The nanobody in this example covers a mixed surface on a phosphotransferase system IIB component from Bacillota: short loops and neighbouring strands, bordered by helices, with both hydrophobic and charged side chains.

Target sequence: MRQSVGQIVQAVGGKENIIAATHCVTRLRFALKDEGKVDKEALENIDIVKGSFSVNGQFQVVIGQGLVDKVYNEMVEMTGIGRATKQDIKDAAEKN

Starting nanobody: EVQLQASGGGFVQPGGSLRLSCAASGAIYRVISQGWFRQAPGKEREFVSAIDLEIGDEHYYADSVKGRFTISRDNSKNTVYLQMNSLRAEDTATYYCAWDVYDPDGDAYGYWGQGTQVTVSS

Predicted starting complex, target first:
């Protein structure tokens, strides 16, 4: 799990590229500084990642096998980013 | 605005069954996924089960509930269910439903219900 979470963080451009992150039922939701830094092929090679999409200024990563909460918690611990609400992500995406 | 109402909780003996329901109201443009989480006093919220409708109706379960719980949905009533069988004391928690939806503006949002209490005790 920890290795896969680190791979996700690197594939979205590293922790410095993450403005804010939250999760929902099956997806991590990122507001990123530069979506051009996303390595989609690296994401698709991560075992627990089932897909990724850019939707309305959010970059979304689908996490399989019911792991989304654990992945998000580990990511927050690893990177030191704060937990975010859906409004925080929307606000960050609008500024970007 | 989307509002979720979870219901169906109660008191049950170990080995018993309950069926939880979660009904949505408000303007829903498109449902992305639907699921259940639970939280026992003094513990972190944990994932229970989900349906992802954008990846071929994939059904997910936490290992602790596989084979005992079944998630399902009723498209005609905008409702998701959790059938809980072979209940154990460790299943005691407040159960929350959560939906990811697109709103009419095309934005993706998660919504949470207020929860329903499940208590498994002899």
């Amino acid at each position: 799990m920890r290795q896969s979470v680190g791979q996700i963080v690197q594939a979205v451009g590293g922790k410095e590229n993450i403005i804010a992150a939250t999760h929902c039922v099956t997806r991590l939701r990122f507001a990123l500084k530069d979506e051009g830094k996303v390595d989609k092929e690296a994401l698709e090679n991560i075992d627990i990642v089932k897909g990724s999409f850019s939707v309305n200024g959010q970059f979304q990563v689908v996490i399989g096998q019911g792991l989304v909460d654990k992945v998000y918690n580990e990511m927050v611990e690893m990177t030191g980013i704060g937990r975010a609400t859906k409004q925080d992500i929307k606000d960050a995406a609008e500024k970007n | 605005e989307v509002q979720l109402q979870a219901s169906g909780g109660g008191f049950v003996q170990p080995g018993g069954s309950l069926r939880l329901s979660c009904a949505a109201s408000g303007a829903i443009y498109r449902v992305i996924s639907q699921g259940w989480f639970r939280q026992a006093p003094g513990k972190e919220r944990e994932f229970v089960s989900a349906i992802d409708l954008e990846i071929g109706d994939e059904h997910y379960y936490a290992d602790s509930v596989k084979g005992r719980f079944t998630i399902s949905r009723d498209n005609s009533k905008n409702t998701v269910y959790l059938q809980m069988n072979s209940l154990r004391a460790e299943d005691t928690a407040t159960y929350y439903c959560a939906w990811d939806v697109y709103d009419p503006d095309g934005d993706a949002y998660g919504y949470w219900g207020q929860g329903t209490q499940v208590t498994v005790s002899s």

All structures and binding outcomes here come from computer prediction, not experiment. Numbering runs sequentially along each chain, without an antibody scheme. Mutations are always in the nanobody and are made on the current lead, initially the starting design, which has no reliable predicted pose.

## Round 1

The first variant has methionine in place of Ser33, glutamate in place of Gln34, arginine in place of Ala108 and phenylalanine in place of Tyr111, none with known contacts. It ranks worse, and its placement stays uncertain.

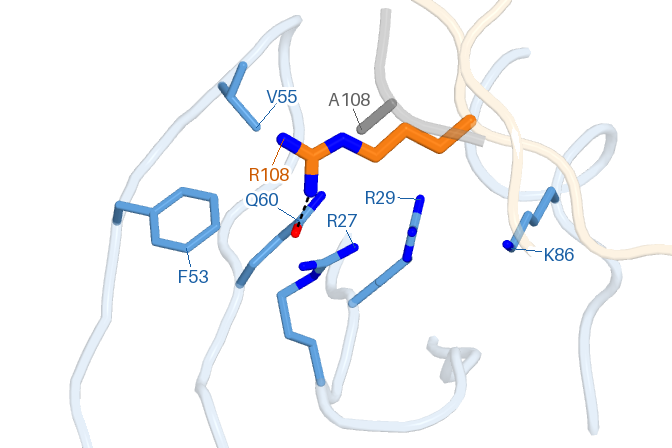
Arginine in place of Ala108 near target Arg27, Arg29 and Val55, with old side chains gray, new ones orange and target residues blue. These views use one predicted model apiece and draw its polar contacts as dashes; the text follows the consensus of the predictions, so the two can differ.

## Round 2

Aspartate goes in place of Gly35 in CDR1, while CDR3 takes leucine in place of Asp100, serine in place of Gly106 and isoleucine in place of Tyr111. The set ranks lower, with no dependable interface to explain why.

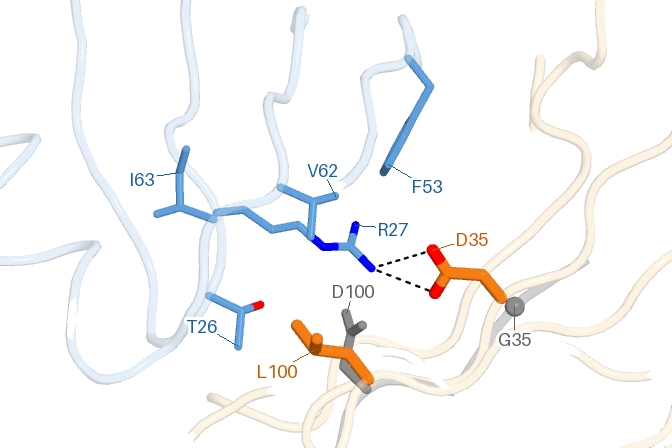
Leucine at 100 and aspartate at 35, with target Thr26 and Arg27.

## Round 3

CDR3 gets isoleucine in place of Ala98 and glutamate in place of Tyr109. The pair is predicted to be deleterious, and the added negative charge brings no settled pose.

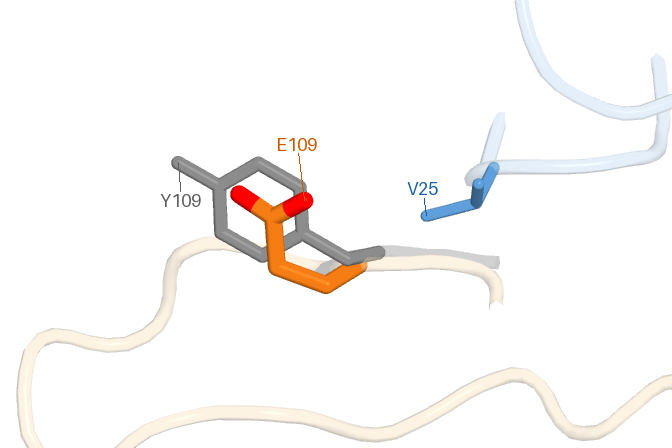
Glutamate in place of Tyr109, with target Val25.

## Round 4

Two conservative mutations follow: methionine in place of Ile32 and phenylalanine in place of Tyr111. This ranks worse, again without interpretable contacts.

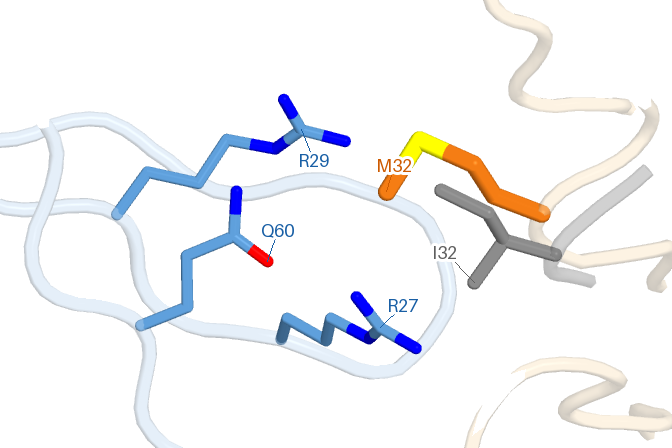
Methionine in place of Ile32, with target Arg27, Arg29 and Gln60.

## Round 5

Here we have aspartate in place of Glu54, alanine in place of Asp100, asparagine in place of Gly110 and histidine in place of Tyr111. The variant ranks below the starting design, and its docking remains unresolved.

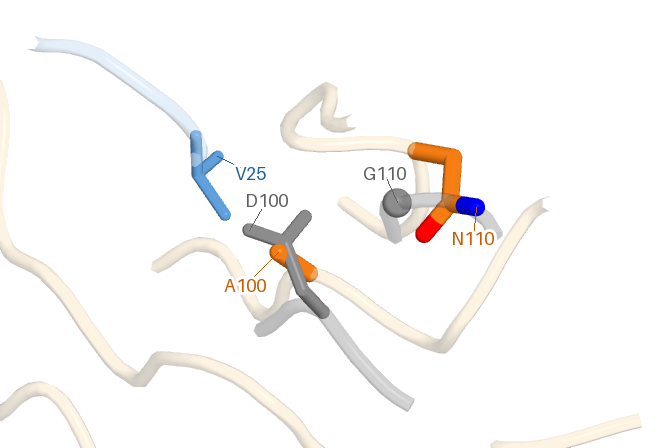
Alanine at 100 and asparagine at 110, with target Val25.

## Round 6

This round puts alanine in place of Ser33, isoleucine in place of Asp52, proline in place of Ala108 and aspartate in place of Tyr109. It ranks better and becomes the current lead.

A credible pose appears. Ala33 rests on target Val25, Ile52 on Thr26, and Pro108 on Arg27 and Val55, while Asp109 forms salt bridges to Arg29 and Lys86. The acid plausibly suits that basic patch and proline may stiffen CDR3, but no mutation can be credited alone.

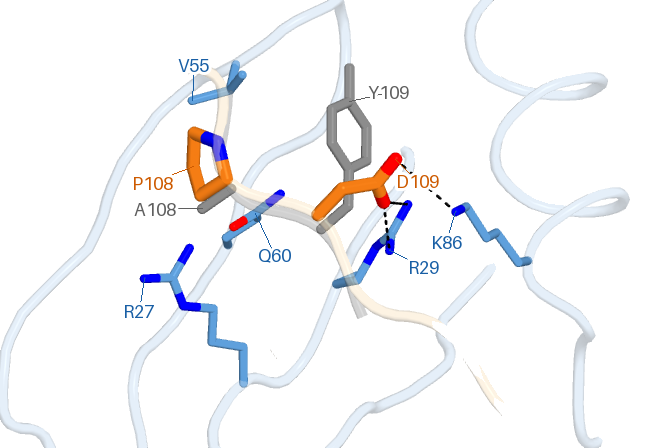
Proline at 108 and aspartate at 109, with target Arg27, Arg29, Val55 and Lys86.

## Round 7

Asparagine goes in place of both Ile32, which grazes target Arg27, and Asp107, which contacts Val55 and hydrogen-bonds to Asn56. Tyrosine in place of the salt-bridging Asp109 and alanine in place of Gly110, whose backbone bonds to Lys86, complete the set.

The result ranks much lower and has no clear pose. Losing the salt bridges is one likely contributor.

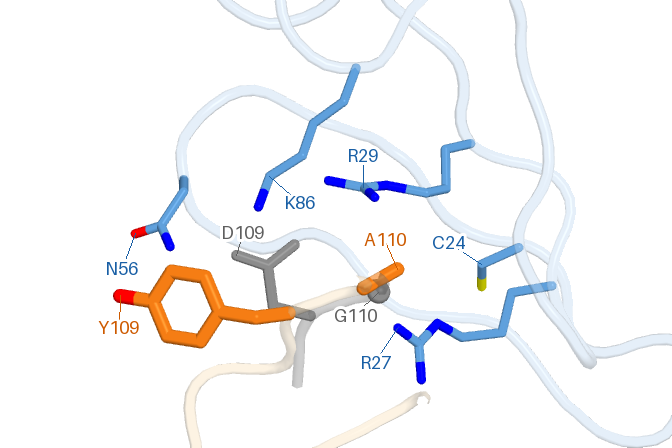
Alanine at 110 and tyrosine at 109, with target Arg29 and Lys86.

## Round 8

CDR3 receives tryptophan in place of Tyr102, tyrosine in place of Pro108, asparagine in place of Asp109 and arginine in place of Tyr111. The two original tyrosines only brush target Arg27 and Lys86, respectively; the proline and aspartate hold the contacts from round 6.

These mutations are predicted to be deleterious, and the pose becomes uncertain. Trading an acid for an amide and adding arginine probably suits the basic patch poorly.

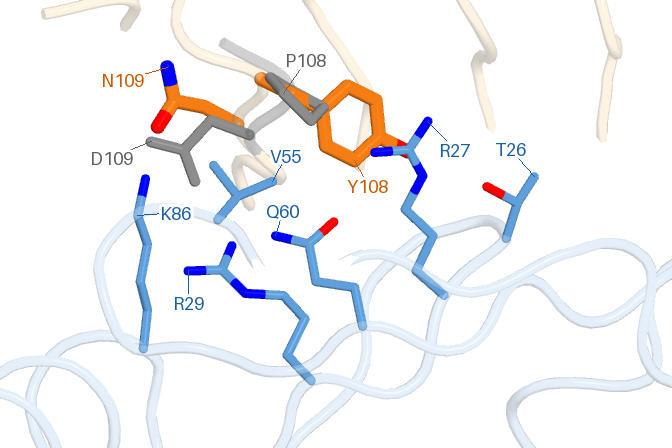
Tyrosine at 108 and asparagine at 109, with target Arg27, Arg29 and Lys86.

## Round 9

Residues touching target Val25, Thr26, Arg27 and Lys86 change together: histidine in place of Ala33, leucine in place of Ile52, leucine in place of Pro108 and histidine in place of Gly110. The design ranks far worse, without a trustworthy pose. Crowding at 33 or a looser CDR3 could be responsible.

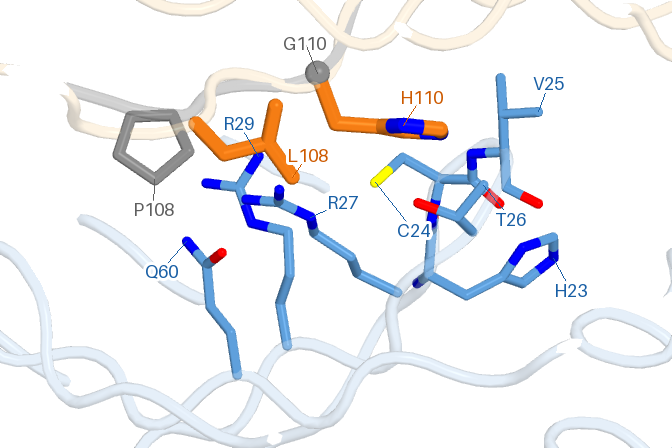
Leucine at 108 and histidine at 110, with target Cys24, Arg27 and Arg29.

## Round 10

Asparagine goes in place of Asp100, which packs against target Cys24 and Val25 and hydrogen-bonds to the Val25 and Thr26 backbone and the Thr26 side chain. With it come threonine in place of Gly35 (just reaching Val25), valine in place of Ile52 and phenylalanine in place of Tyr111.

The ranking is far lower, and no firm pose survives. A carboxylate is well suited to accepting several hydrogen bonds from a loop, so even the similarly sized amide may be inadequate.

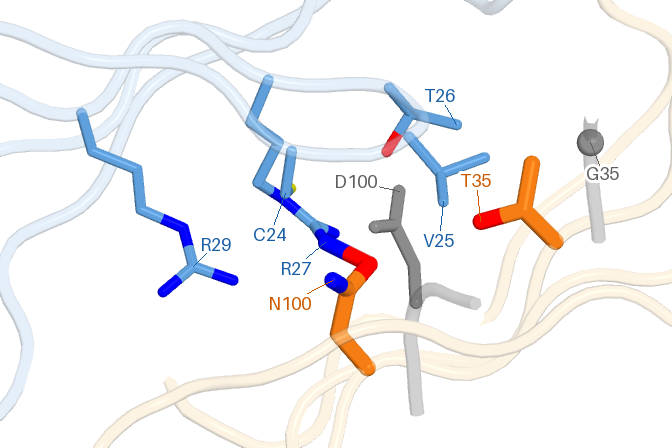
Asparagine at 100 and threonine at 35, with target Cys24, Val25 and Thr26.

## Round 11

Around target Val25, the nanobody gains valine in place of Ala33, serine in place of Gly35 and tyrosine in place of Asp100, plus phenylalanine in place of the peripheral Tyr111. This is predicted to be strongly deleterious. The pose is lost, perhaps because three larger residues crowd the same loop.

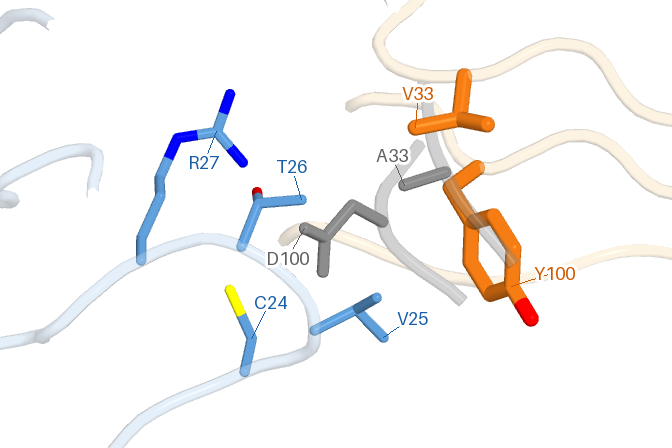
Tyrosine at 100 and valine at 33, with target Val25 and Thr26.

## Round 12

Next come arginine in place of Glu54 (lightly touching target Arg27), glutamine in place of Asp100, asparagine in place of Asp107 and threonine in place of Tyr111. The variant ranks much worse and cannot be placed reliably. Removing three acids beside a basic surface, including the one bonded to Thr26, is a plausible cause.

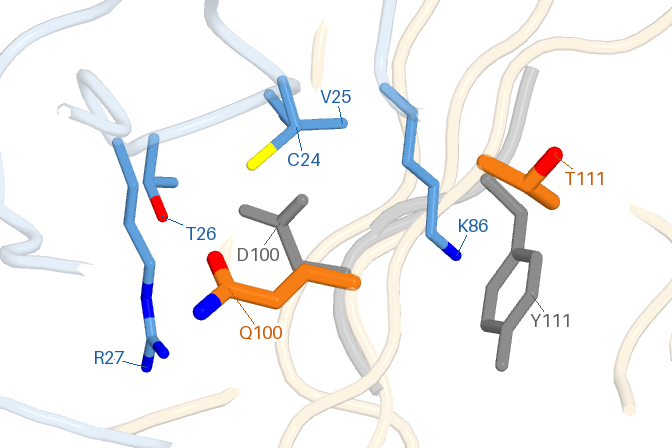
Glutamine at 100 and threonine at 111, with target Thr26 and Lys86.

## Round 13

Serine goes in place of Asp105, which has no lasting contact, and phenylalanine in place of Gly110, which offers target Lys86 only a backbone hydrogen bond. The pair ranks far higher and is carried forward.

Phe110 keeps that bond and packs against Cys24, Arg29 and Lys86, while Ser105 makes no steady contact. The ring probably fills space beside the cysteine and the long basic side chains. Asp109 loses its bridge to Arg29 but retains Lys86.

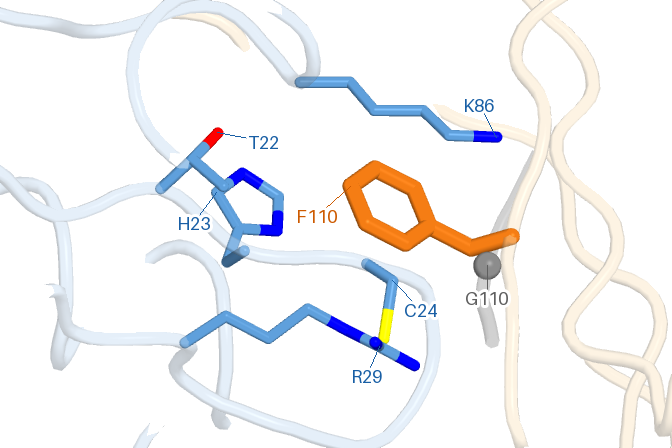
Phenylalanine in place of Gly110, with target Cys24, Arg29 and Lys86.

## Round 14

Three neighbours of target Lys86 change: proline in place of Asp109, tyrosine in place of Phe110 and phenylalanine in place of Tyr111. Methionine also goes in place of the noncontacting Ile55.

This ranks far worse, leaving the pose in doubt. Proline removes the salt bridge and constrains the backbone, so the new hydroxyl at 110 need not be the culprit.

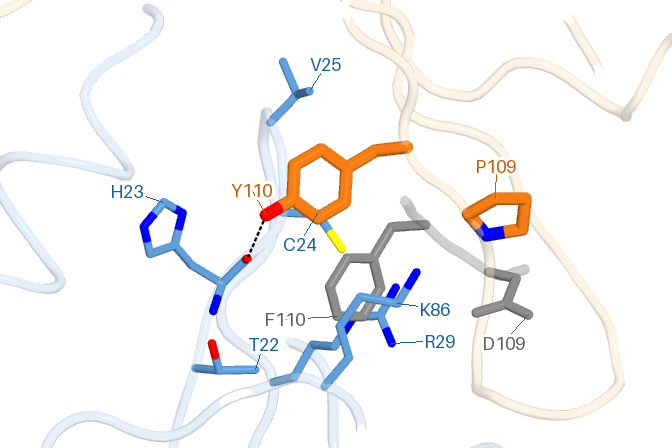
Tyrosine at 110 and proline at 109, with target Cys24, Arg29 and Lys86.

## Round 15

Serine in place of Ile32 and threonine in place of Gly35 alter marginal contacts; histidine in place of Asp100 and arginine in place of Phe110 alter both residues packed on target Cys24. The prediction is strongly deleterious, with no defined pose. Arginine may be repelled by Arg29 and Lys86, and histidine is unlikely to reproduce aspartate's hydrogen bonds.

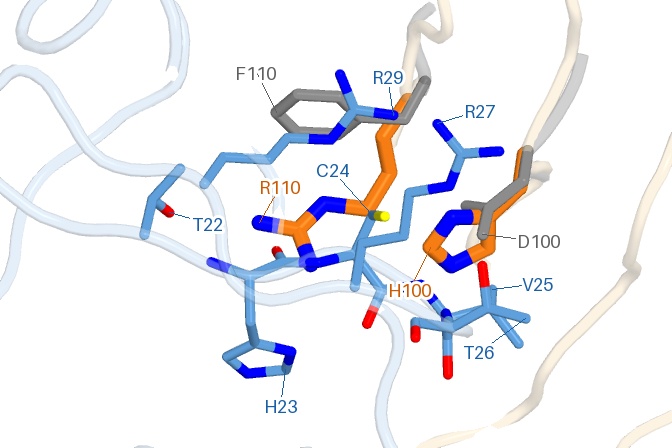
Arginine at 110 and histidine at 100, with target Cys24, Thr26 and Arg29.

## Round 16

This variant has methionine in place of the noncontacting Gln34, asparagine in place of Asp107 (bonded to target Asn56), threonine in place of Pro108 (against Arg27 and Val55) and glycine in place of Phe110. It ranks much lower.

The pose holds, however. Asn107 packs on Val55, Thr108 hydrogen-bonds to Arg27 and Gln60, and nanobody Glu54 gains a salt bridge to Arg27. Gly110 keeps only its backbone bond, suggesting that the new polar contacts cannot make up for the missing ring.

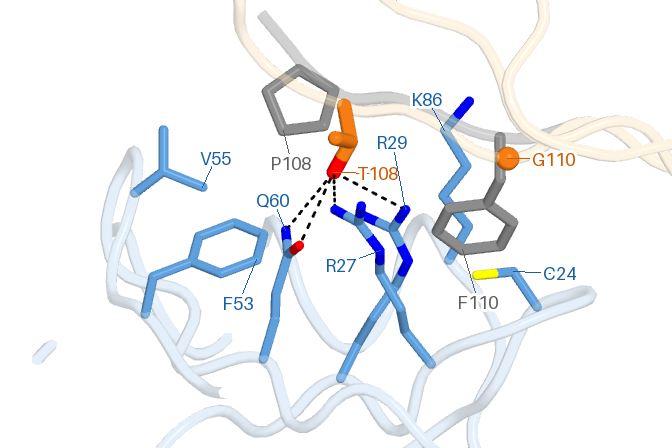
Threonine at 108 and glycine at 110, with target Cys24, Arg27 and Gln60.

## Round 17

Isoleucine goes in place of Val31, leucine in place of Val101 and alanine in place of Pro104, all without steady contacts, alongside asparagine in place of Asp107, the partner of target Asn56. The combination is predicted to be beneficial and becomes the current lead.

Asn107 exchanges that hydrogen bond for packing on Val55, and Pro108 gains a backbone hydrogen bond to Arg29. The other three stay off the interface, so CDR3 may simply sit better. Asn107 also appears in three lower-ranked variants, a reminder that a group's result says little about each member.

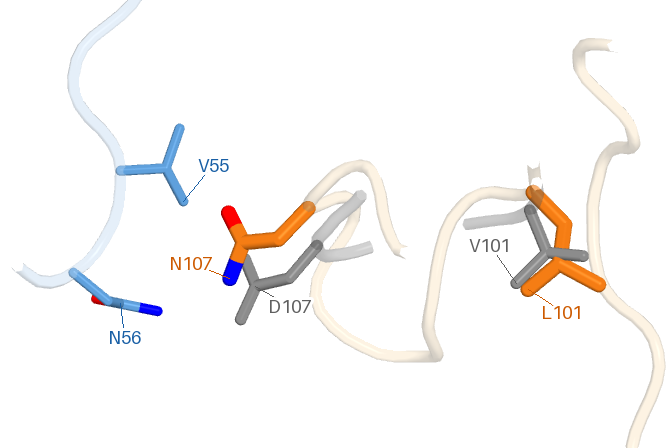
Asparagine at 107 and leucine at 101, with target Val55 and Asn56.

## Round 18

Four contact residues change: serine in place of Asp100, glutamate in place of Asn107, asparagine in place of Asp109 and tyrosine in place of Phe110. The design ranks far worse and has no convincing pose, probably because it gives up the carboxylates facing target Thr26 and Lys86.

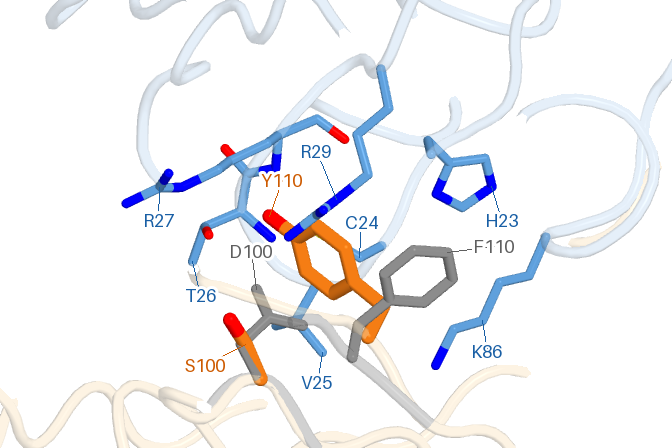
Tyrosine at 110 and serine at 100, with target Cys24, Thr26 and Lys86.

## Round 19

Leucine in place of Ile52 and glycine in place of Ala98 affect slight contacts with target Thr26 and Val25. They accompany asparagine in place of the hydrogen-bonding Asp100 and leucine in place of Pro108, which lies against Arg27.

The ranking is much lower and the pose unreliable. This fits earlier results at 100 and 108, although neither position is ever tested alone.

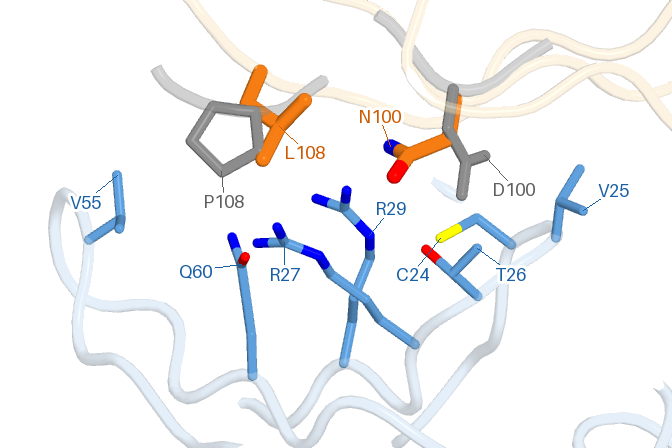
Leucine at 108 and asparagine at 100, with target Thr26, Arg27 and Arg29.

## What the predictions favor

The best design is that of round 17, which also carries the mutations of rounds 6 and 13. It ranks far above the start and has a confidently predicted interface.

Final nanobody: EVQLQASGGGFVQPGGSLRLSCAASGAIYRIIAQGWFRQAPGKEREFVSAIILEIGDEHYYADSVKGRFTISRDNSKNTVYLQMNSLRAEDTATYYCAWDLYDASGNPDFYWGQGTQVTVSS

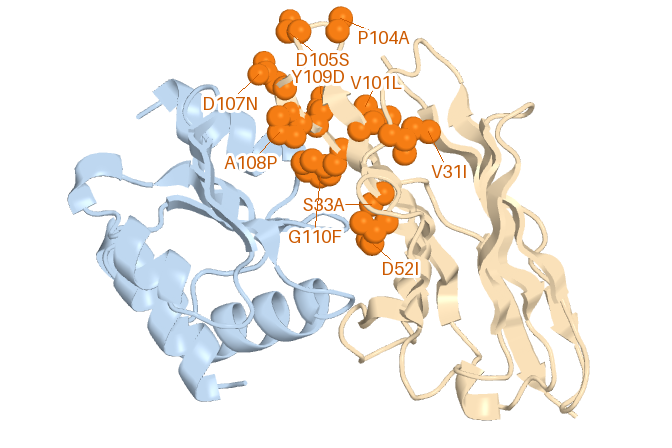
The final complex, with the target pale blue, the nanobody pale orange and mutated side chains as orange spheres.

The unmutated framework supplies much of the modelled interface. Phe37 packs on target His23, Val25, Val68 and Asp69, Phe47 on Gly66 and Asp69, Tyr60 on Gln65 and Trp112 on His23. Glu44 forms a salt bridge with Arg83, and Arg45 hydrogen-bonds to His23 and Asn73.

In the nanobody's loops, the predictions favor aspartate at 100 for the target's Cys24 to Thr26 loop, proline at 108 against Arg27, aspartate at 109 for Lys86, and phenylalanine at 110 against Cys24, Arg29 and Lys86. Small alanine at 33 suits Val25, and neutral asparagine at 107 is accommodated beside Val55. They disfavor removing either key aspartate, replacing the proline or phenylalanine, adding bulk near Val25 and bringing positive charge to the basic patch, though each of these lessons rests on mutations made in groups.